Mutations in an antibody Fv designed against CbpM

The target is the chaperone-modulator protein CbpM from Flavobacteriaceae. The site is a largely helical surface, bordered by strand and loop residues, that mixes acidic, basic and hydrophobic side chains.

Target sequence: MEQEYILITDFCMSHNIETHFVMELYEYGLVDVVVKEDTHYLPIQQLPKAEKILRLHSDLDINLEGIAVITRLLKRMEKMQNEITQLKNKLDLYK

Starting Fv: VH: EVQLVESGGGLVQPGGSLRLSCAASGFIFDLYPMNWVRQAPGKGLEWVGFIRNEENGYTTEYSTSVKGRFTISRDNSKNTLYLQMNSLRAEDTAVYYCARSKMVGRLSFWGQGTLVTVSS VL: DIQMTQSPSSLSASVGDRVTITCRASSSVLYLHWYQQKPGKAPKLLIYDASNLESGVPSRFSGSGSGTDYTLTISSLQPEDFATYYCQQSNINSYTFGQGTKLEIK

A model of the two together, with the target as the first chain:
């Protein structure tokens, strides 16, 4: 079953943004980009994430570096919360 | 301010090995892909390779001229980029720069370079 | 592998001249960037994605082009502009620099 893609140029045109904006997101690891036959695509599954980042950038005036840091911190917090849950579960085994 | 300082250059014989370092400061090193670019004396610039950030899996890409001989790595806890150079050849003689990428190939910040000389 | 060819390899010009440097790729490129390098110094990014000025770059520098053919223009040459200029193509997997164009004072 093939994964659906959108041309990065089409995505950028629909949002009135430059392609280098999306490539910045990619370099930070905020979105995935796929190369097929020397053409660059955004997986359709990434559209909601990319659009959310655009709204954060435009609505809250957060630069992309800030969004990248915030995203990384949130992922680290989720990891720590999972570790806490796992440790609590292990402690409950000794009760 | 952003600073990139290369070190580890020197004289080495053909077939030898050398490890270069690039100490980074003034920015959140962990967020950025990092590059090595070299310039042979009196010649033009040649991209050597890059390493992506953690979110992109620390994957690396190399120019065909060095692939299989050079390895790029990073230590985010030390804010340091590395270039391990093996099986060195005379044509590897160059000033080696580290550079920070912001967007695909947009190398906005460069170090001062470190000279590697490969000769008998 | 994409090859980048700059024209001319060198040129001489006077302060106040309009200077044009061209860059041709062997096939279509995703991004094209321009760098300036003075002797003994690291390169400095001037133009990214064909036509966007990097922060702090004077407006006399401009870039244009698409596909395989790209141009850097200096509208009124200043003494500090005598340097070597490089174009560079990039995609997400690899980069290639042109051979350079040396701009000298006439």
């Amino acid at each position: 079953m093939e994964q659906e893609y959108i041309l990065i140029t089409d995505f950028c045109m629909s949002h009135n943004i430059e392609t280098h904006f999306v490539m910045e997101l990619y370099e930070y690891g905020l979105v995935d980009v796929v190369v097929k036959e020397d053409t660059h695509y955004l997986p359709i599954q990434q559209l909601p994430k990319a659009e959310k980042i655009l709204r954060l950038h435009s609505d809250l005036d957060i630069n992309l570096e800030g969004i990248a840091v915030i995203t990384r911190l949130l992922k680290r917090m989720e990891k720590m919360q999972n570790e806490i849950t796992q440790l609590k579960n292990k402690l409950d085994l000794y009760k | 301010e952003v600073q990139l300082v290369e070190s580890g250059g020197g004289l080495v014989q053909p077939g030898g090995s050398l490890r270069l370092s690039c100490a980074a400061s003034g920015f959140i090193f962990d967020l950025y892909p990092m590059n090595w670019v070299r310039q042979a004396p009196g010649k033009g610039l040649e991209w050597v390779g890059f390493i992506r950030n953690e979110e992109n899996g620390y994957t690396t890409e190399y120019s065909t001229s060095v692939k299989g001989r050079f390895t790029i790595s990073r230590d985010n806890s030390k804010n340091t980029l590395y270039l391990q150079m093996n099986s060195l050849r005379a044509e590897d003689t160059a000033v080696y720069y580290c550079a920070r990428s912001k967007m695909v190939g947009r190398l906005s910040f460069w170090g001062q370079g470190t000279l590697v000389t490969v000769s008998s | 592998d994409i090859q980048m060819t700059q024209s001319p390899s060198s040129l001489s010009a006077s302060v106040g001249d309009r200077v044009t440097i061209t860059c041709r790729a062997s096939s279509s490129v995703l991004y094209l960037h321009w760098y300036q390098q003075k002797p003994g110094k690291a390169p400095k990014l001037l133009i990214y994605d064909a036509s966007n000025l990097e922060s702090g770059v004077p407006s006399r520098f401009s870039g244009s082009g698409s596909g395989t053919d790209y141009t850097l223009t200096i509208s009124s040459l200043q003494p500090e502009d005598f340097a070597t200029y490089y174009c560079q193509q990039s995609n997400i997997n690899s980069y290639t620099f042109g051979q350079g164009t040396k701009l000298e004072i006439k």

All structures and effects on binding are computed predictions, not measurements. Numbering is sequential along each chain; antibody residues are marked heavy or light, and unmarked residues belong to CbpM. Each mutant is made from and compared with the baseline, the best design so far, which is initially the starting Fv.

Heavy Val104Tyr enlarges a CDR-H3 residue that rests against target Met23 and Glu27. The mutant ranks far lower, and no reliable binding mode is predicted. The ring may be hard to accommodate in the loop as it stands.

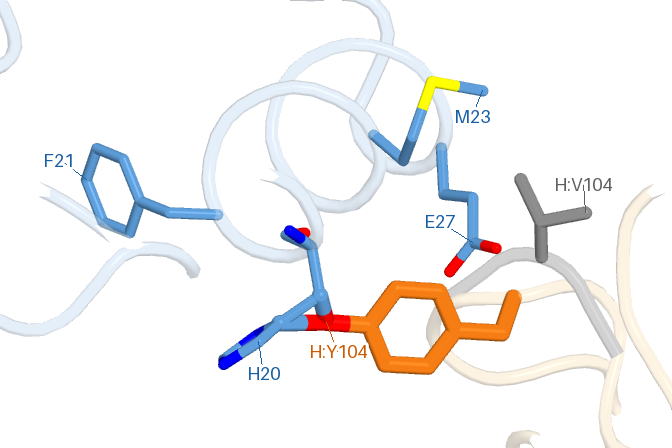
Heavy Val104Tyr near target His20, Met23 and Glu27, with the old side chain gray, the new one orange and the target blue. Only one of the repeated predictions is pictured each time, with dashes for its possible hydrogen bonds; the description keeps to bonds found in a majority of the models.

Heavy Asp30Asn, Leu31Thr, Ser101Asp and Lys102Leu replace, respectively, a salt bridge to target Arg72, packing against Tyr28 and Ala68, a hydrogen bond to Glu27 and contact with Glu24. The rank falls sharply. The complex is uncertain, but losing a charge pair and placing an acid beside Glu27 are plausible costs.

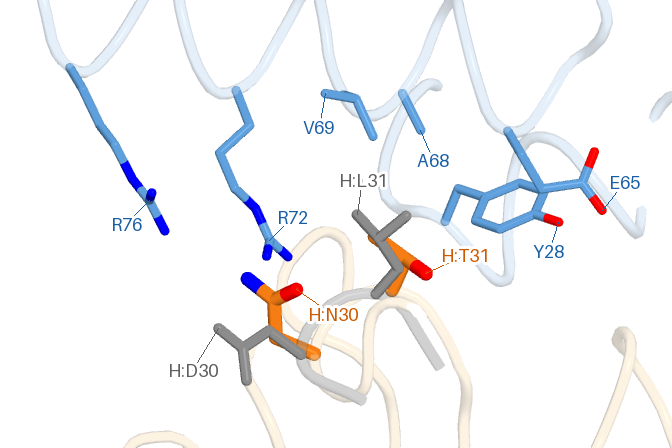
Heavy Leu31Thr and Asp30Asn, overlaid on the earlier pose near target Tyr28, Ala68 and Arg72.

Heavy Ser101Thr adds a methyl group to the serine that hydrogen-bonds to target Glu27. It ranks far below the baseline and cannot be placed with confidence. Threonine keeps the hydroxyl, so its branching may be the difficulty in this version of CDR-H3.

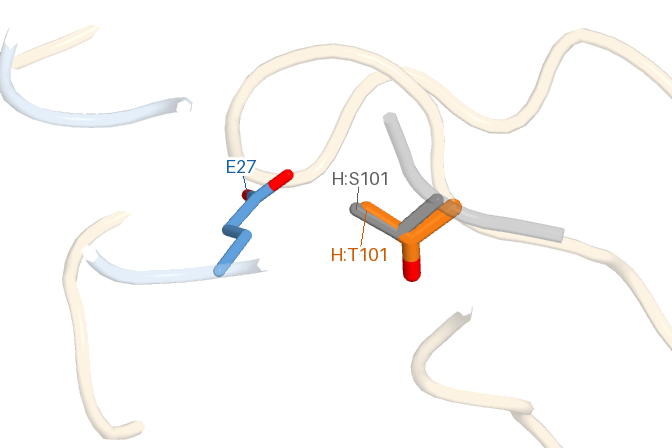
Heavy Ser101Thr beside target Glu27.

Heavy Tyr58Glu, Val104Tyr and Gly105Met come together; of the old residues, only the valine steadily touches the target, at Met23 and Glu27. This mutant ranks higher and becomes the baseline. Heavy Tyr104 lies against target His20 and hydrogen-bonds to it and to Glu18, heavy Met105 meets target Glu27, and heavy Glu58 makes no lasting contact. Since the tyrosine alone ranks far lower, its effect appears to depend on a companion, perhaps the adjacent methionine.

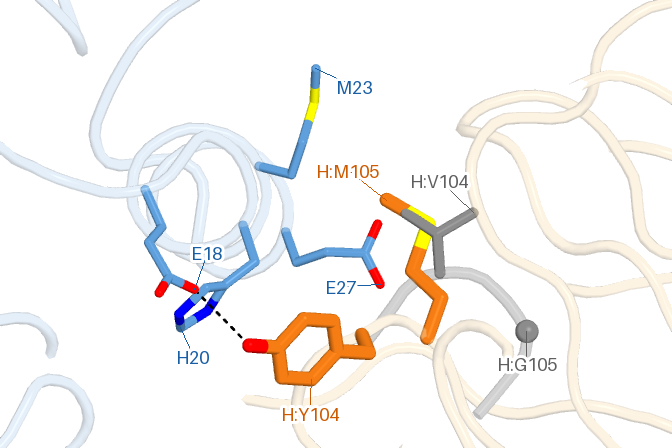
Heavy Val104Tyr and Gly105Met near target Glu18, His20 and Glu27, with the old binder overlaid on the new pose.

Heavy Leu31Ser, heavy Tyr104Lys and light Leu30Phe alter the partners of target Tyr28, of Glu18 and His20, and of Met23 and His40, respectively. The combination ranks much lower, with no dependable pose. Loss of leucine and aromatic packing may contribute, though the effects cannot be separated.

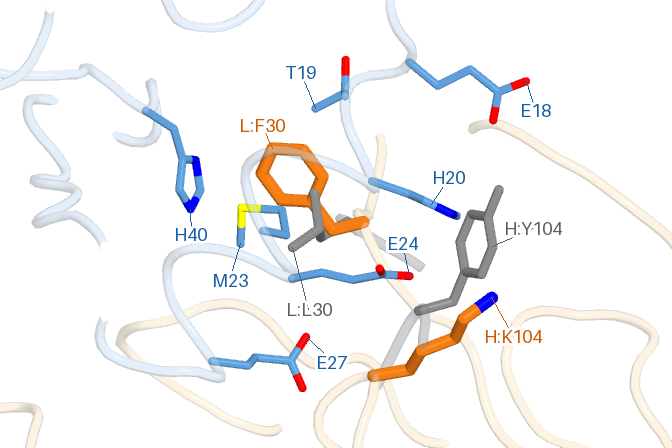
Light Leu30Phe and heavy Tyr104Lys near target Glu18, His20, Met23 and His40.

Heavy Tyr104His and Met105Thr change residues touching target Glu18, His20 and Glu27, while light Tyr31Met and Ile92Phe change those touching target His20, Met23, Tyr26, Val35 and His40. Together they rank far lower. The binding mode is unresolved, possibly because so much of the packing surface is reshaped at once.

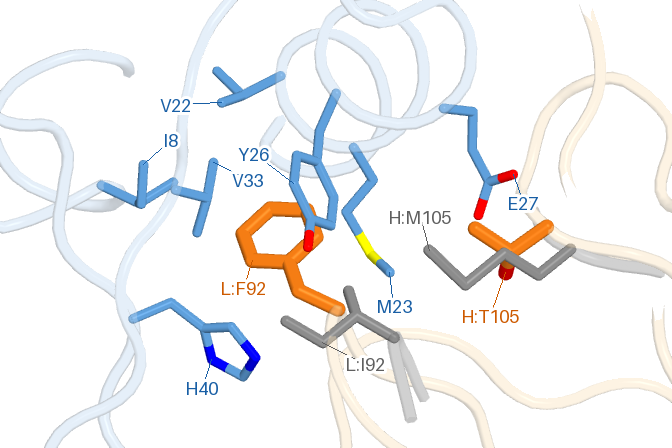
Light Ile92Phe and heavy Met105Thr near target Met23, Tyr26, Glu27 and His40.

Heavy Met105Tyr exchanges the side chain lying against target Glu27. A large drop in rank follows, and no trustworthy complex emerges. A flexible methionine probably fits where a broad, rigid ring does not.

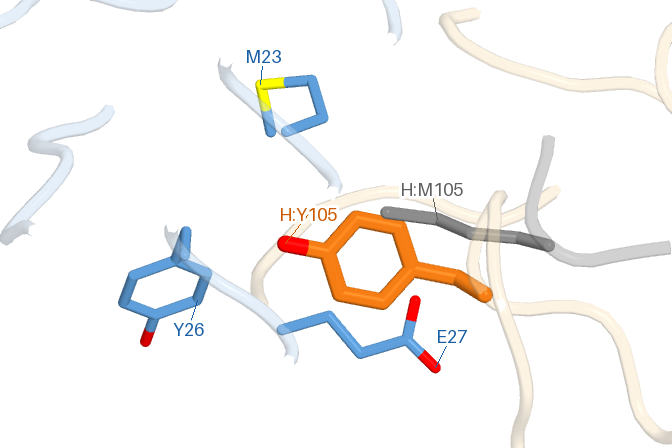
Heavy Met105Tyr beside target Met23, Tyr26 and Glu27.

In heavy Asn53Gln, Glu55Thr and Ser101Gly, the old asparagine bonds to the backbone of target Glu27 and Tyr28, the glutamate touches Gly29 and pairs with Arg72, and the serine now only grazes Glu27. The mutant ranks about level and is not kept. Heavy Gln53 and Thr55 hydrogen-bond to the target backbone at Glu27 and Gly29, respectively, which may help offset the lost salt bridge.

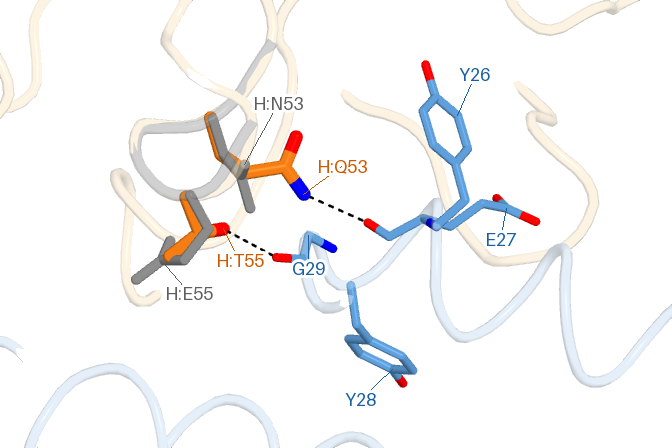
Heavy Asn53Gln and Glu55Thr near target Glu27, Tyr28 and Gly29, with the old binder overlaid on the new pose.

Heavy Met103Gly removes a side chain that contacts target His20 and Glu24. The mutant ranks higher and is carried forward. The glycine merely brushes Glu24, so contacts do not explain the gain; less bulk or greater backbone freedom may let CDR-H3 settle better.

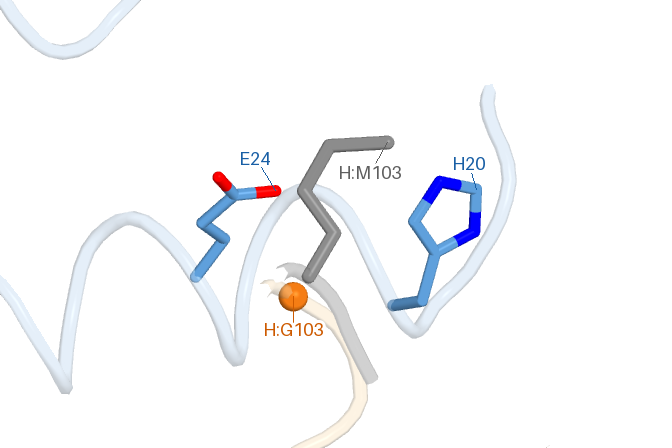
Heavy Met103Gly beside target His20 and Glu24.

Heavy Leu31Tyr, Asn56Met and Ser101Thr accompany light Tyr31Ile. The leucine sits against target Tyr28, Glu65 and Ala68, the asparagine bonds to the Tyr26 backbone, the serine skims Glu27, and the old tyrosine skims His20 and Met23. The result ranks far lower, and its placement is uncertain. Crowding near Tyr28 or loss of the backbone bond could be responsible.

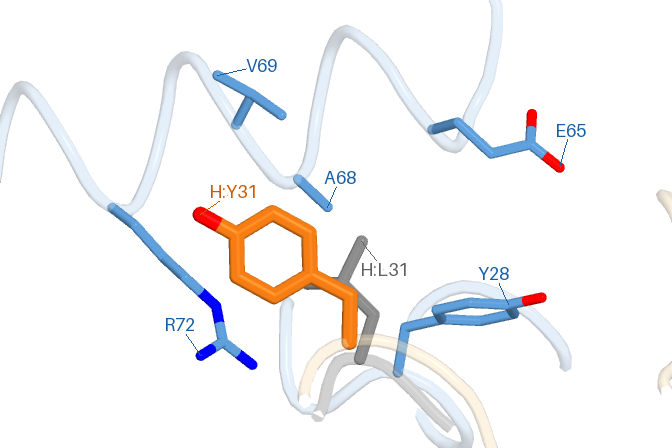
Heavy Leu31Tyr near target Tyr28, Glu65 and Ala68.

Heavy Glu55Asp, Asn56Ala and Gly103Asn replace the partners of target Gly29 and Arg72, the Tyr26 backbone and, marginally, Glu24; light Leu30Tyr replaces that of target Met23 and His40. This set ranks much lower. The Fv shifts: heavy Asp55 still pairs with target Arg72, but the alanine meets Tyr28, the new asparagine Leu64 and Glu65, and the tyrosine His20. These contacts apparently do not repay those that CDR-H1 loses at Tyr28 and Glu65.

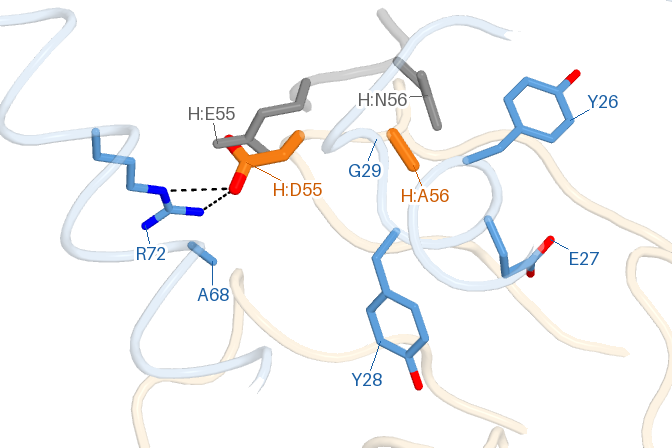
Heavy Glu55Asp and Asn56Ala near target Tyr26, Tyr28 and Arg72.

Heavy Tyr32Met removes a ring that contacts and hydrogen-bonds to target Tyr28 and Glu65. With it come heavy Pro33Asn and light Tyr31Leu, at residues in slight contact with target Glu27 and with His20 and Met23. The rank drops steeply. The methionine still touches Tyr28 but lacks the tyrosine's hydrogen bonds, a likely cost despite new CDR-H3 backbone bonds to Glu27.

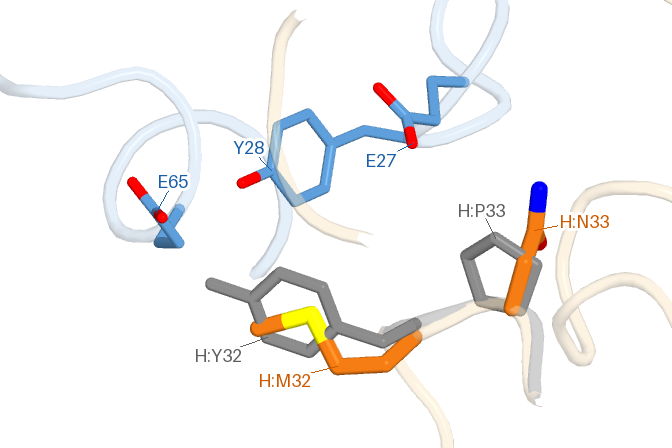
Heavy Tyr32Met and Pro33Asn near target Glu27, Tyr28 and Glu65.

Heavy Asp30Glu, Arg52Met, Glu55Val and Gly103Asn alter both acids paired with target Arg72, the arginine bonded to Tyr26 and the glycine near Glu24. The mutant ranks far lower, without a convincing pose. Replacing polar CDR-H2 partners with hydrophobic ones is a plausible cause.

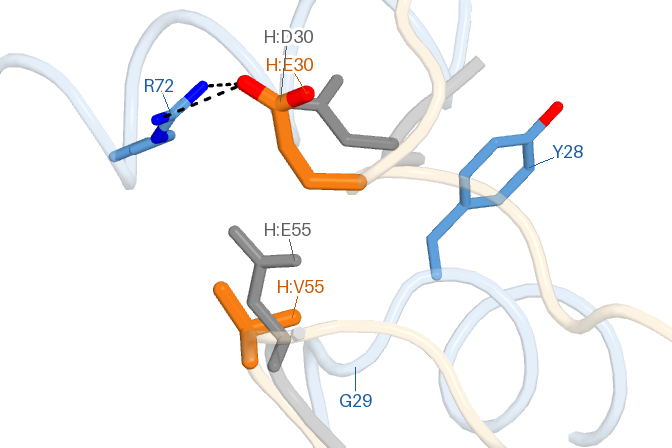
Heavy Glu55Val and Asp30Glu near target Tyr28, Gly29 and Arg72.

Heavy Pro33Thr and Ser101Thr, at residues that graze target Glu27, join light Asn91Ser and Asn93Tyr, at residues without steady contact. The rank is essentially unchanged, and the baseline stays. Light Tyr93 reaches target Val35, and heavy Glu55 trades target Arg72 for Lys75, seemingly with little net benefit.

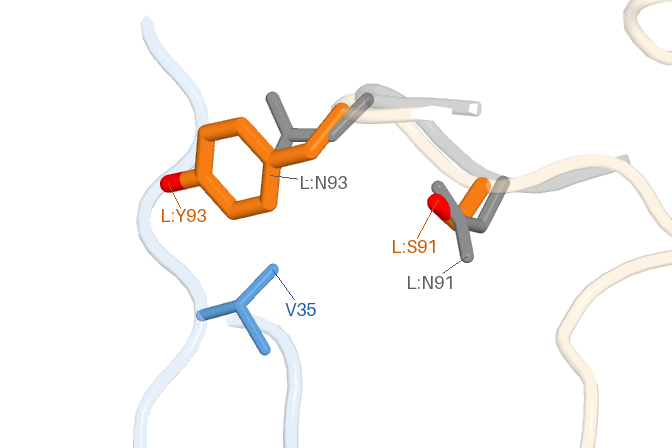
Light Asn93Tyr and Asn91Ser with target Val35.

Heavy Glu55Gln, heavy Asn56Arg and light Tyr31Gln replace the acid paired with target Arg72, the amide bonded to the Tyr26 backbone and a ring skimming His20 and Met23. They rank far below the baseline. Heavy Arg56 gains a salt bridge to target Asp32 and a bond to the Val31 backbone, but losing the Arg72 pairing and CDR-H1 contacts at Tyr28 and Glu65 may outweigh these.

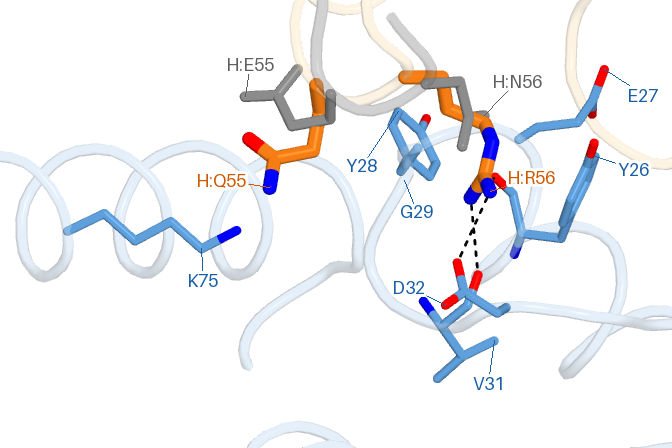
Heavy Asn56Arg and Glu55Gln near target Tyr26, Gly29, Val31 and Asp32.

Heavy Pro33Tyr and light Tyr95Arg change residues at the fringe of target Glu27, and light Ile92Thr changes one nestled against target Tyr26 and Val35. This mutant ranks much lower. The new tyrosine touches Glu27, but the threonine gives up Val35 and the arginine finds no steady partner. Heavy Tyr32 and Arg52 also lose their hydrogen bonds to target Tyr28 and Tyr26, suggesting a wider disturbance.

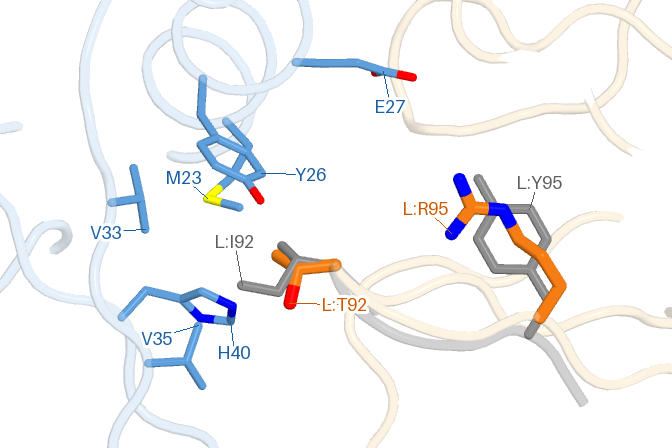
Light Ile92Thr and Tyr95Arg near target Tyr26, Glu27 and Val35.

Heavy Pro33Thr and Ser101Thr, both at slight contacts with target Glu27, are combined with heavy Arg106Lys and light Asn91Gly, where the old residues make no lasting contact. The mutant ranks higher and becomes the baseline. The new residues hardly touch CbpM, but the backbones of heavy Gly103 and Tyr104 now bond to target Glu27, and heavy Glu55 pairs with target Lys75. The benefit is probably indirect, through loop shape, and no single mutation can be credited. Heavy Thr101, costly in the starting Fv, is tolerated here.

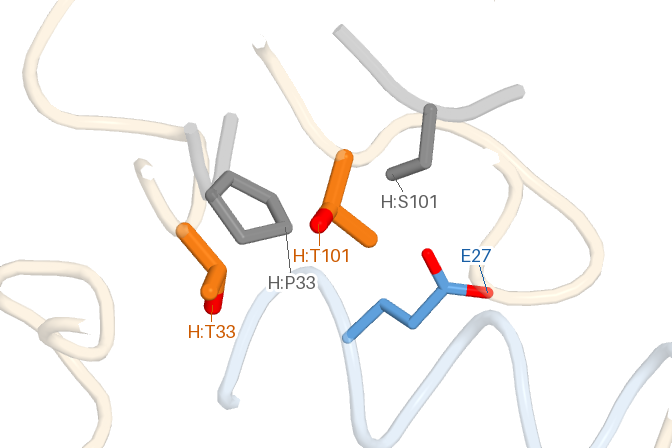
Heavy Ser101Thr and Pro33Thr with target Glu27.

This design is the best overall, ranking far above the start with a confidently predicted interface. It carries heavy Pro33Thr, Tyr58Glu, Ser101Thr, Met103Gly, Val104Tyr, Gly105Met and Arg106Lys, and light Asn91Gly.

Final Fv: VH: EVQLVESGGGLVQPGGSLRLSCAASGFIFDLYTMNWVRQAPGKGLEWVGFIRNEENGETTEYSTSVKGRFTISRDNSKNTLYLQMNSLRAEDTAVYYCARTKGYMKLSFWGQGTLVTVSS VL: DIQMTQSPSSLSASVGDRVTITCRASSSVLYLHWYQQKPGKAPKLLIYDASNLESGVPSRFSGSGSGTDYTLTISSLQPEDFATYYCQQSGINSYTFGQGTKLEIK

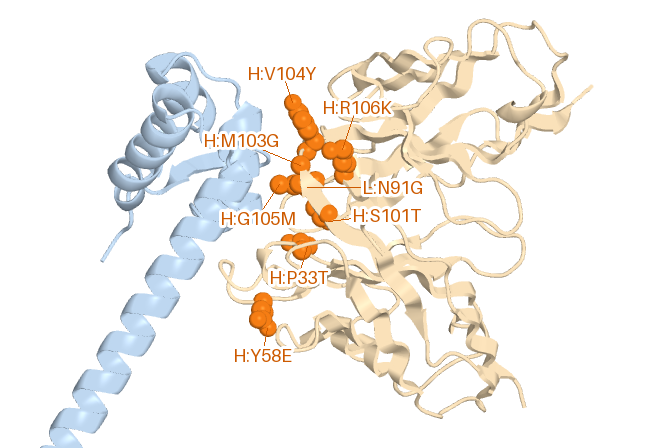
The final complex, with the target pale blue, the binder pale orange and side chains that differ from the start as orange spheres.

The predictions favor a binder that surrounds target Tyr26, Glu27 and Tyr28 with hydrogen bonds and close packing. In CDR-H3, this means glycine at heavy 103, tyrosine at heavy 104 against target His20, and flexible methionine at heavy 105, all offering their backbones to target Glu27. Heavy Leu31 and Tyr32 cover target Tyr28, with the antibody tyrosine also bonding to target Glu65. Polar heavy Arg52, Asn53 and Asn56 engage target Tyr26 and the neighboring backbone, and acids at heavy 30, 54 and 55 meet target Arg72 and Lys75. Light Leu30, Tyr31 and Ile92 supply hydrophobic packing across target Met23, Tyr26, Val33, Val35 and His40.

The predictions disfavor tyrosine at heavy 105, and either heavy Tyr104 or heavy Thr101 introduced alone into the starting loop. They also disfavor combinations that strip hydrogen bonds from heavy 32 or 52, or replace heavy Asn56 or the hydrophobic residues above, although these positions are not tested singly. Added contacts alone do not ensure a higher rank, and neighboring CDR-H3 residues are best chosen together.